# Shaping a minibinder against a UPF0547 protein

The target is a UPF0547 domain-containing protein from an Actinomycetota bacterium, and its sequence may represent just one domain. The site is largely helical, mixing aromatic and aliphatic side chains with charged ones. Every structure and outcome described here is computed, and none is measured.

Target sequence: MSSELERAEAELVAGKNGKALRLAWNVVLDALRRKDVEVLRRAADLSTQIAEASSGKDREGAEQLARYAIASIDDIENGTTQPSFWQKVLGKSAIPTKKCPDCAETIKREAQVCRFCGYRYTPSE

Starting binder, 67 residues: SEEEEIKKLIKEAKEVIKKNKDEAAAFNQEMMVEAAVIRGELNGDKELAKRDLRELLKMFKKELANQ

Computed backbone of the complex, before any changes:
């Protein structure tokens, strides 16, 4: 009898990283519904392995799933409804950023106006 | 109703996700929407589900604006 986790591992071994990630998501959501911390930990490990084998958005997605599984274990064990939950899962590195020269707040690298203080970047000429 | 608000937030999030041209990122975002619903159900807390969906929607729009 094979489990969804074993199937996800097999897809990763086969080099099908996107499919492995899709199966790993299903494992995590099912384990969360059952509050199965052991499976969540194994799924977090698997997601880290998928990330290590992946690049670009696939890697980013696998890293996010690993963080989600870990944050969900914390929710189960500590009963938390932390407002920063999804910010931890999505990670600040998901969007390129820079420091505003006027107020030092972190803003998008592409931003022409700081949303915190209104500093406006002037295009060169 | 709260259930209708949740349905509206899900629909709105899915519309933003559809605009994401990166299929891997869009898949992950779809899964996070499902995850937020599950988290609200597990805690018996529709306000949590709405808060999570609003947070996700905000972050998905932010990501889309950067593309």
């Amino acid at each position: 009898m094979s489990s969804e986790l074993e199937r996800a591992e097999a897809e990763l071994v086969a080099g099908k990283n996107g499919k492995a990630l899709r199966l790993a998501w299903n494992v995590v959501l099912d384990a969360l519904r059952r509050k199965d911390v052991e499976v969540l930990r194994r799924a977090a490990d698997l997601s880290t392995q998928i990330a290590e084998a992946s690049s670009g958005k696939d890697r980013e997605g696998a890293e996010q799933l690993a963080r989600y599984a870990i944050a969900s274990i914390d929710d189960i064990e500590n009963g938390t409804t932390q407002p920063s939950f999804w910010q931890k899962v999505l990670g600040k590195s998901a969007i390129p950023t820079k420091k505003c020269p006027d107020c030092a707040e972190t803003i998008k690298r592409e931003a022409q106006v700081c949303r915190f203080c209104g500093y406006r970047y002037t295009p060169s000429e | 109703s709260e259930e209708e608000e949740i349905k509206k937030l899900i629909k709105e999030a899915k519309e933003v996700i559809k605009k994401n041209k990166d299929e891997a990122a869009a898949f992950n975002q779809e899964m996070m929407v499902e995850a937020a619903v599950i988290r609200g159900e597990l805690n018996g807390d529709k306000e949590l589900a709405k808060r999570d969906l609003r947070e996700l929607l905000k972050m998905f729009k932010k990501e889309l604006a950067n593309q």

The binder's second helix lies along the target's Trp25, Leu29, Leu32, Arg33 and Tyr68, while its third meets the target's Trp86 and Leu90. A script chooses the mutations, always in the binder. Each candidate is built from and compared with the incumbent, the best design so far.

## Asp22Asn and Arg51Ser

Would a candidate with Asp22Asn and Arg51Ser lose grip on the target? No, its predicted grip stays about the same, and the starting design remains the incumbent.

Loop residue 22 rests against the target's Lys57 with or without its charge. In the third helix, Arg51 only grazes the target's Thr81 and Gln82, so serine probably gives up little.

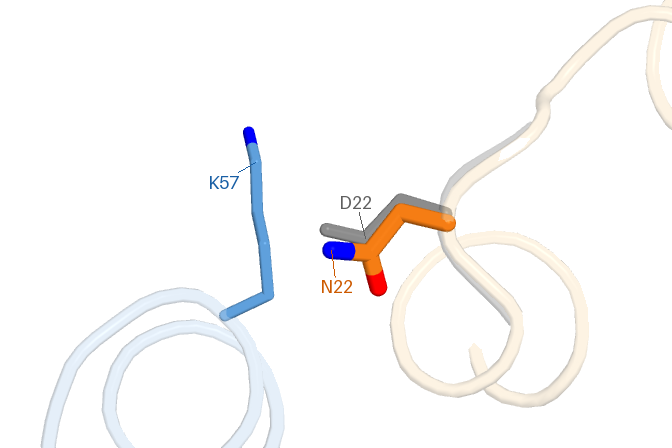
Asp22Asn beside the target's Lys57, with the old side chain gray, the new one orange and target residues blue. These views use one predicted model apiece and draw its polar contacts as dashes; the text goes by what most predictions agree on, which may be fewer bonds.

## Glu34Leu, Ala35Val and Ala65Gly

Does the candidate with Glu34Leu, Ala35Val and Ala65Gly bind less well than the incumbent? Yes, it is predicted to bind far less well.

Leu34 makes fuller contact with the target's Leu29, and Gly65 has no lasting contact. Ala35 sits against the target's Tyr68 and Trp86, whereas valine meets Trp25, Phe85 and Trp86. The binder's Asn28 also loses several contacts. A branched side chain may be too bulky among these rings.

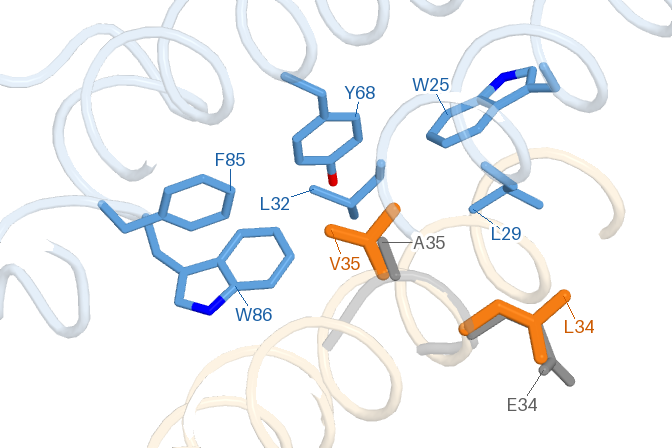
Ala35Val and Glu34Leu with the target's Trp25, Leu29, Tyr68, Phe85 and Trp86.

## Asp52Asn and Leu56His

Can Asp52Asn with Leu56His be regarded as beneficial for engaging the target? No, the pair is predicted to be detrimental.

Both original residues touch the target's Trp86, with Asp52 hydrogen-bonding to it. Asn52 loses that hold, and His56 bonds to the target's Tyr68 instead. The binder shifts, and its Met32 and Ala35 also leave Trp86, suggesting that this ring is an anchor.

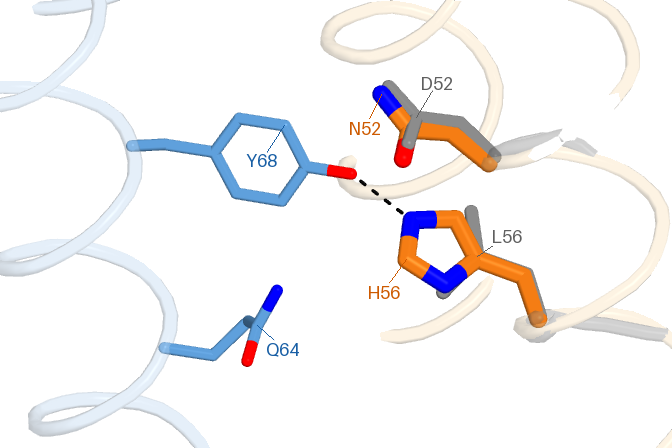
Leu56His and Asp52Asn near the target's Gln64 and Tyr68, with the old binder laid onto the new pose.

## Arg51Lys and Ala65Ser

Would Arg51Lys and Ala65Ser loosen the binder's grip? No, the modelled grip is essentially unchanged, and the incumbent stays.

Lys51 merely brushes the target's Pro83, and residue 65 still has no steady partner. The binder's Asn28 loses its hydrogen bond to the target's Gln64, apparently at little cost.

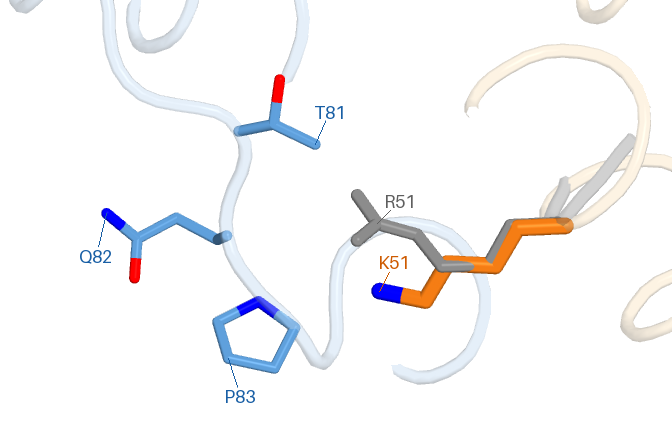
Arg51Lys near the target's Thr81, Gln82 and Pro83.

## Ile38Glu and Arg39Glu

Does the candidate carrying Ile38Glu and Arg39Glu bind more weakly than the incumbent? Yes, weaker binding is predicted.

In the second helix, Ile38 covers the target's Leu29, Leu32 and Arg33. Glutamate forms a salt bridge with Arg33 but abandons both leucines. Arg39 pairs with the target's Asp75, whereas Glu39 puts a like charge beside it. The pose shifts, and new bonds from Glu39 to the target's Tyr68 and Lys88 seem insufficient compensation.

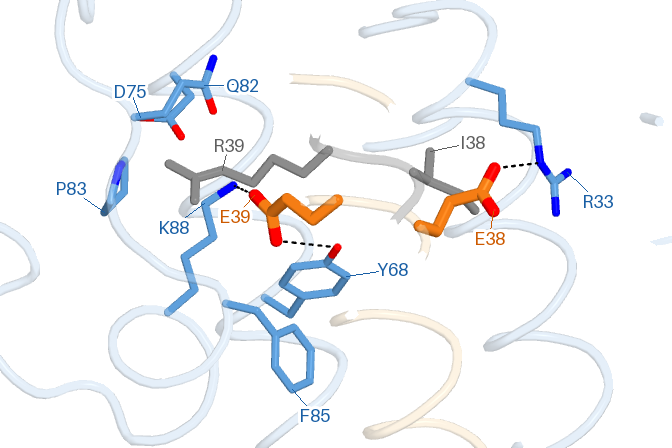
Arg39Glu and Ile38Glu with the target's Arg33, Tyr68, Asp75, Phe85 and Lys88.

## Ala35Met, Ile38Ser and Leu48Lys

Do Ala35Met, Ile38Ser and Leu48Lys help the binder engage the target? No, they are predicted to be strongly detrimental.

No reliable binding arrangement emerges, so the new contacts are unknown. Methionine may crowd the target's Tyr68 and Trp86, serine offers little to its leucines, and lysine adds charge where Leu48 met its Thr81. Any of these could contribute.

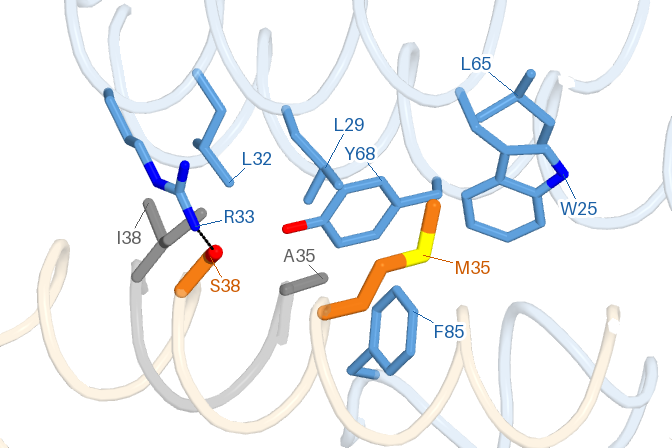
Ala35Met and Ile38Ser with the target's Trp25, Leu29, Leu32, Arg33 and Tyr68.

## Ala24Asp and Met59Ile

If Ala24Asp and Met59Ile were made, would the binder lose grip? Yes, its grip is expected to loosen.

Asp24 brings negative charge close to the target's Asp58, which alanine hardly touched. Ile59 keeps methionine's contact with the target's Leu90 and adds Trp86 and Gln87, but the salt bridge from the binder's Glu63 to the target's Lys57 disappears. Poorer charge pairing may outweigh the extra packing.

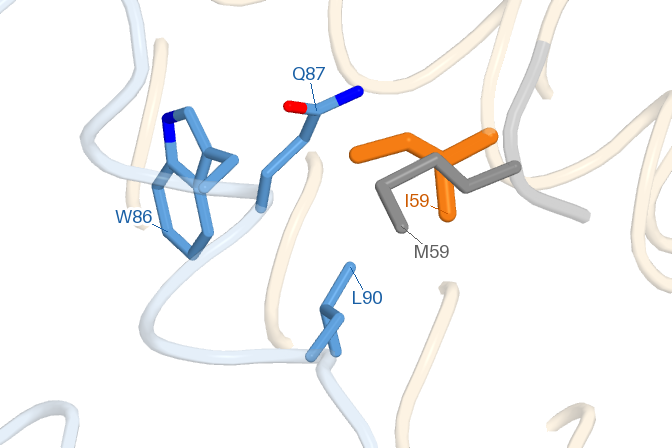
Met59Ile with the target's Trp86, Gln87 and Leu90.

## Asn20Ser, Ile38Glu and Asp52Leu

Does the candidate with Asn20Ser, Ile38Glu and Asp52Leu bind less well? Yes, by a wide margin in the prediction.

Loop residue 20 has no steady target contact either way. Glu38 again exchanges the target's two leucines for a salt bridge with Arg33. Leu52 lies against the target's Phe85 and Trp86 and has a backbone hydrogen bond to the latter, but its side chain cannot accept one as aspartate can. Either swap could be costly.

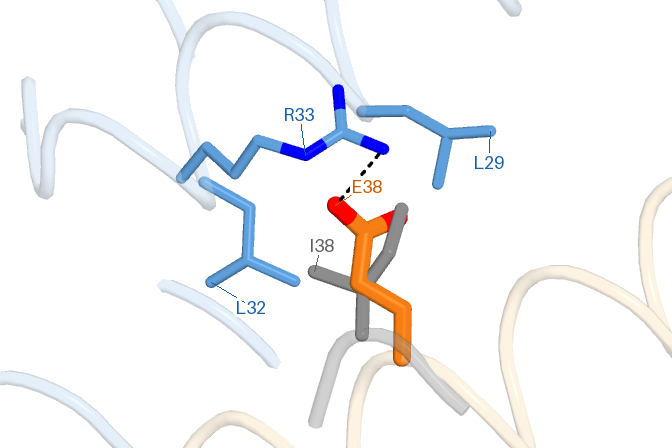
Ile38Glu with the target's Leu29, Leu32 and Arg33.

## Arg39Ile and Asp52His

Are Arg39Ile and Asp52His beneficial for engaging the target? No, the computed effect is highly detrimental.

Ile39 touches the target's Tyr68 and Phe85 but cannot pair with Asp75. His52 retains a hydrogen bond to the target's Trp86 and adds contact with Thr81 and Phe85. The binder's Glu63 also loses its salt bridge, so lost charge pairs are a plausible explanation.

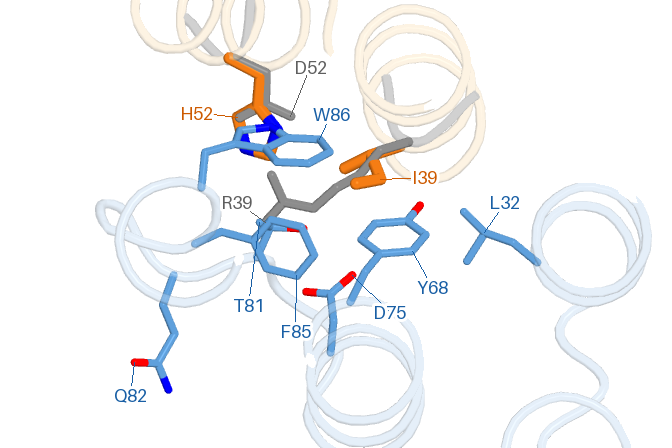
Arg39Ile and Asp52His with the target's Tyr68, Asp75, Thr81, Phe85 and Trp86.

## Leu42Met and Asp52Phe

Would a candidate with Leu42Met and Asp52Phe lose its grip? Yes, the prediction is a looser hold.

Near the end of the second helix, Met42 keeps the target's Leu32 and trades Arg33 for Lys35. Phe52 meets the target's Phe85 and Trp86 without aspartate's hydrogen bond. More hydrophobic surface at position 52 may be a poor substitute for a small charged group.

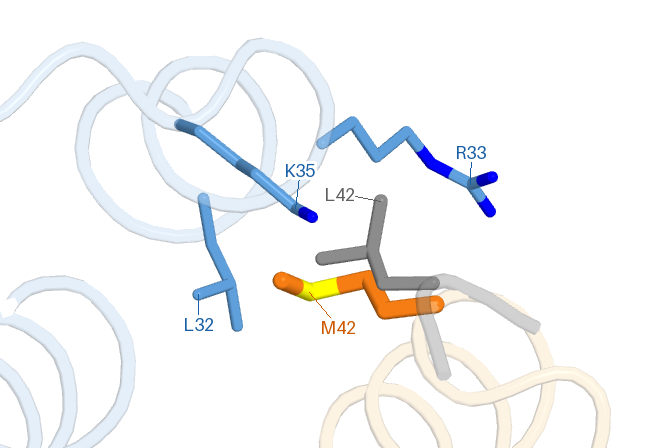
Leu42Met with the target's Leu32, Arg33 and Lys35.

## Met31Val, Glu34Tyr and Met59Ala

Does the candidate with Met31Val, Glu34Tyr and Met59Ala bind less well than the incumbent? Yes, its predicted binding is much poorer.

The model cannot place it with confidence. The two methionines normally reach the target's Trp25 and Leu90, and shorter side chains may fall short of them. Tyr34 also adds bulk near the target's Leu29, so the cause stays uncertain.

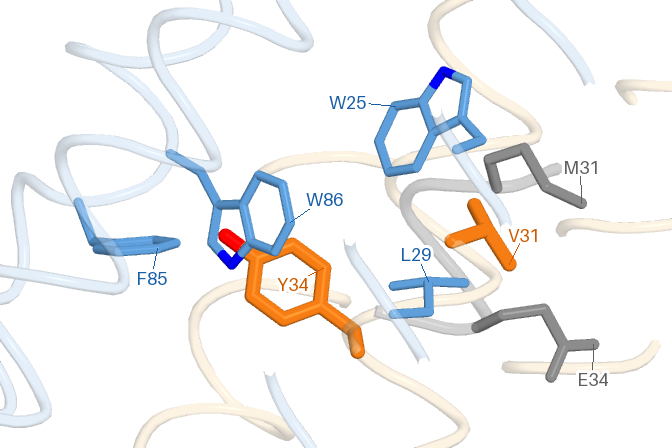
Glu34Tyr and Met31Val near the target's Trp25, Leu29, Phe85 and Trp86, with the candidate laid onto the earlier design's pose.

## Ala24Asp, Met31Ile and Arg39Met

Can Ala24Asp, Met31Ile and Arg39Met be counted as beneficial? No, together they are predicted to be very damaging.

With no trustworthy pose, only the old contacts offer clues. The mutations put an acid near the target's Asp58, reshape the side chain on its Trp25 and remove the charge paired with its Asp75.

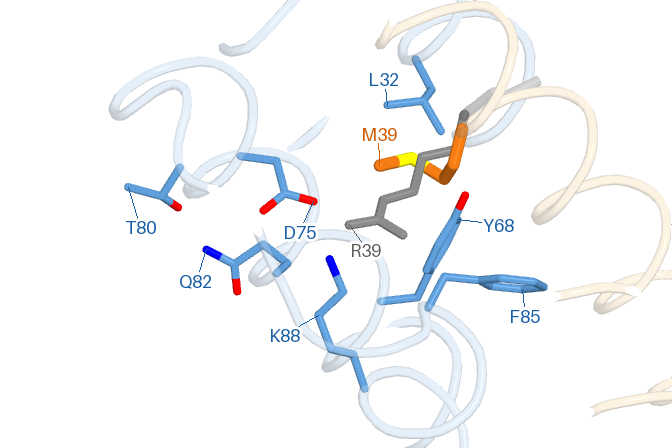
Arg39Met with the target's Tyr68, Asp75, Phe85 and Lys88.

## Asn28Leu and Leu48Pro

Would Asn28Leu and Leu48Pro cost the binder grip? Yes, the modelled grip weakens.

Asn28, in the second helix, hydrogen-bonds to the target's Trp25 and Gln64. Leucine can do neither, though it touches Leu21, Trp25 and Gly61, and the binder's Phe27 slips off Trp25. Pro48 loses the target's Thr81 and may also disturb the third helix, since proline lacks a backbone hydrogen-bond donor.

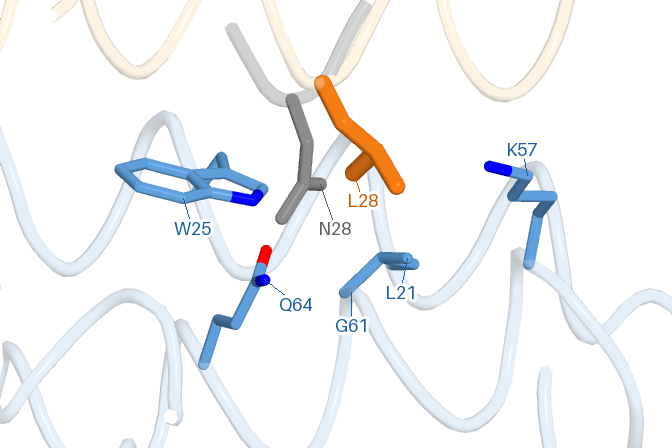
Asn28Leu with the target's Leu21, Trp25, Gly61 and Gln64.

## Asp22Glu, Ile38Trp and Leu48Phe

Does the candidate with Asp22Glu, Ile38Trp and Leu48Phe bind less well? Yes, it is computed to bind less well.

Glu22 and Phe48 keep their predecessors' partners, the target's Lys57 and Thr81. Trp38 retains the target's Leu32 and Arg33 but misses Leu29. That patch may need isoleucine's compact shape as much as its hydrophobicity.

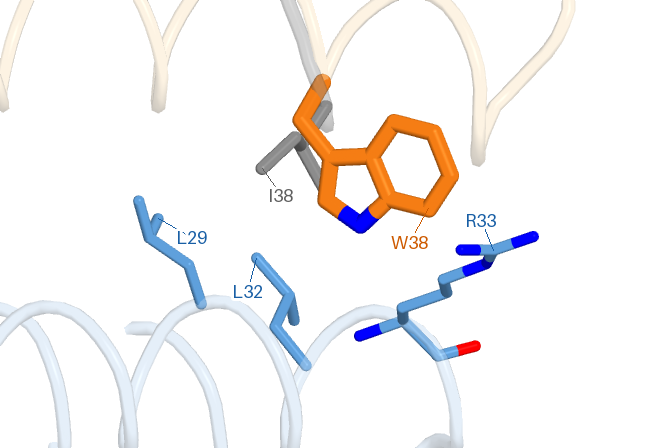
Ile38Trp with the target's Leu29, Leu32 and Arg33.

## Ala25Glu, Arg39Leu and Leu42Gln

Do Ala25Glu, Arg39Leu and Leu42Gln benefit engagement of the target? No, their predicted effect is detrimental.

Glu25 gains a salt bridge to the target's Lys57, but the binder's Glu63 loses its own. Gln42 hydrogen-bonds to the backbone of the target's Leu32, while Leu39 keeps Phe85 and forfeits Asp75. The binder's Asp52 also loses its bond to the target's Trp86. The losses appear to outweigh the gains.

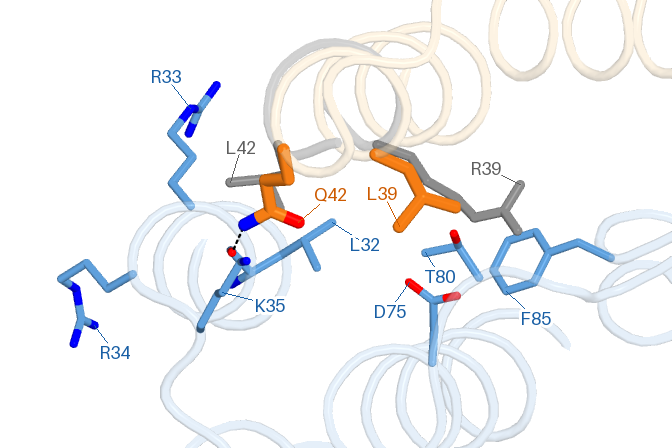
Arg39Leu and Leu42Gln with the target's Leu32, Arg33, Asp75 and Phe85.

## Glu41Met and Lys62Gln

If Glu41Met and Lys62Gln were made, would the binder lose grip? No, the expected grip is much the same, so the incumbent is kept.

Met41 gives up glutamate's salt bridge to the target's Arg33, while Gln62 just brushes Thr97. That bridge looks dispensable, perhaps because water competes for exposed charges.

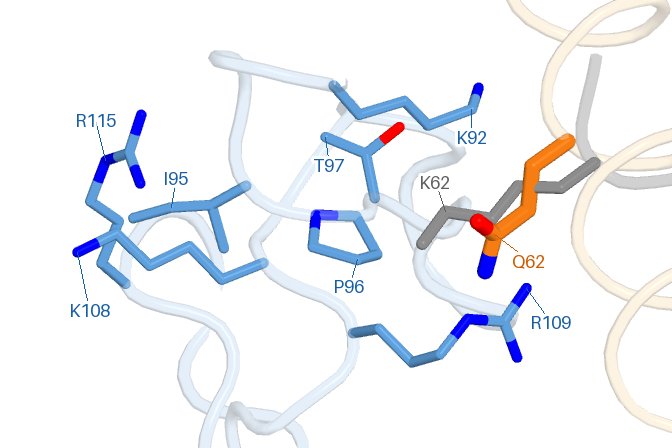
Lys62Gln near the target's Ile95, Pro96 and Thr97.

## Met31Lys, Ile38Ala and Met59Ile

Does the candidate with Met31Lys, Ile38Ala and Met59Ile bind less well than the incumbent? Yes, the prediction is weaker binding.

Lys31 stays on the target's Trp25 and adds a hydrogen bond to Asn26. Ala38 scarcely reaches the target's leucine patch, probably leaving it underfilled. Ile59 keeps the target's Leu90, but the salt bridge from the binder's Glu63 is again missing.

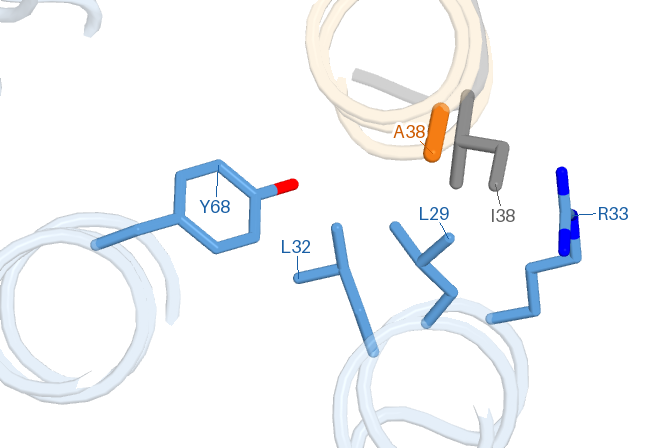
Ile38Ala with the target's Leu29, Leu32, Arg33 and Tyr68.

## Leu42Ile and Lys62Arg

Can Leu42Ile and Lys62Arg be regarded as beneficial? Yes, they are predicted to help, and this candidate becomes the incumbent.

Ile42 keeps the target's Leu32 and swaps Arg33 for Lys35, as methionine did in a weaker candidate. Arg62 lightly touches the target's Thr97 and Thr106, where lysine had no steady contact. These small differences do not clearly explain the gain.

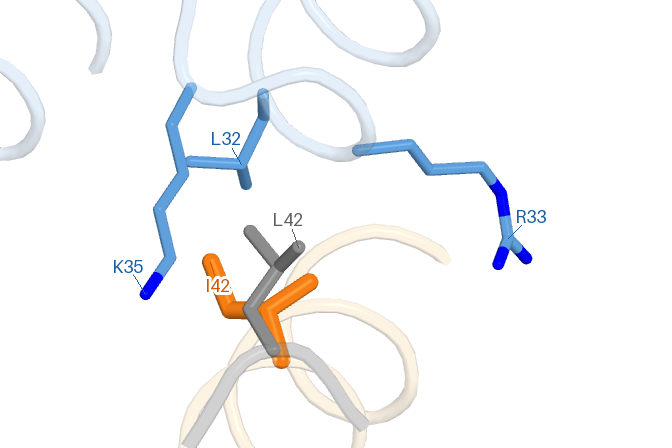
Leu42Ile with the target's Leu32, Arg33 and Lys35.

## Lys7Glu, Asn43His and Met59Tyr

Would adding Lys7Glu, Asn43His and Met59Tyr loosen the incumbent's grip? No, the predicted grip tightens, and all three are carried forward.

Residue 7, in the first helix, has no steady target contact. His43 settles against the target's Thr81, which asparagine only skimmed. Tyr59 keeps the target's Leu90 and adds hydrogen bonds to Glu60 and Gln64, while the binder's Asn28 lets go of Gly61 and Gln64. A ring with a polar tip plausibly suits this mixed surface, though no mutation can be credited alone.

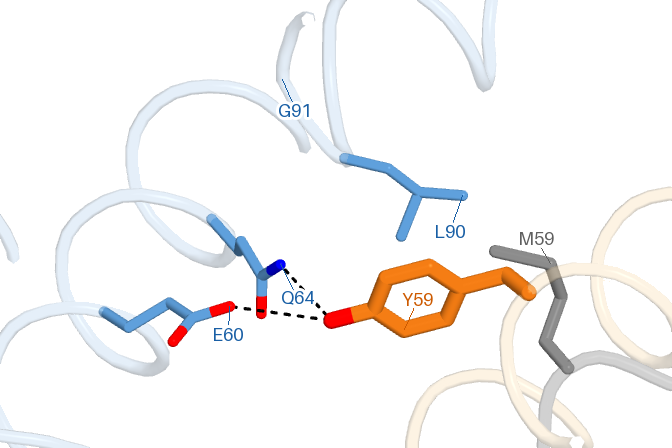
Met59Tyr with the target's Glu60, Gln64 and Leu90.

## What this target wants

The best design combines Lys7Glu, Leu42Ile, Asn43His, Met59Tyr and Lys62Arg. It is predicted to bind far better than the start, with a confidently modelled interface.

Final binder: SEEEEIEKLIKEAKEVIKKNKDEAAAFNQEMMVEAAVIRGEIHGDKELAKRDLRELLKYFKRELANQ

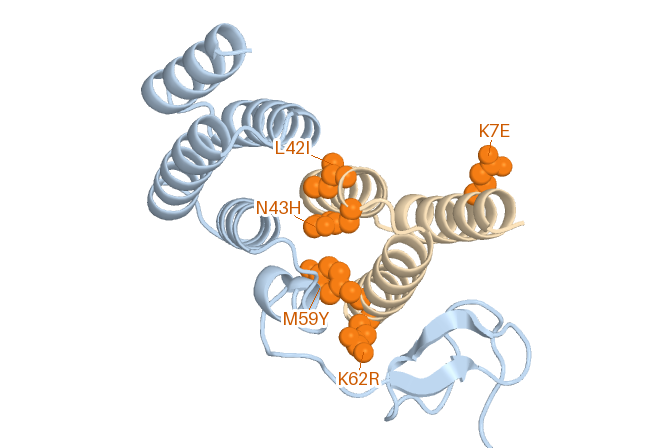
The final complex, with the target pale blue, the binder pale orange and side chains that differ from the start as orange spheres.

Since mutations always come in groups, preferences at single positions are inferences. The predictions favor a hydrophobic core on the binder's second helix: Phe27, Met31 and Met32 against the target's Trp25, a small Ala35 against its Tyr68 and Trp86, and Ile38 and Ile42 on its leucine patch.

Around that core, they favor Asn28 bonded to the target's Trp25, Arg39 paired with its Asp75, and Asp52 and Leu56 holding its Trp86. The best design also has His43 on the target's Thr81, Tyr59 linking its Leu90 to Glu60 and Gln64, and Glu63 paired with its Lys57. The binder's tail, including Arg62, reaches further target residues such as Thr97, Ile107 and Phe116.

Binder positions 22, 41 and 51 appear more forgiving. The predictions argue against enlarging Ala35, placing an acid at position 24, or replacing Met31, Ile38, Arg39 or Asp52, even when the replacement offers new contacts.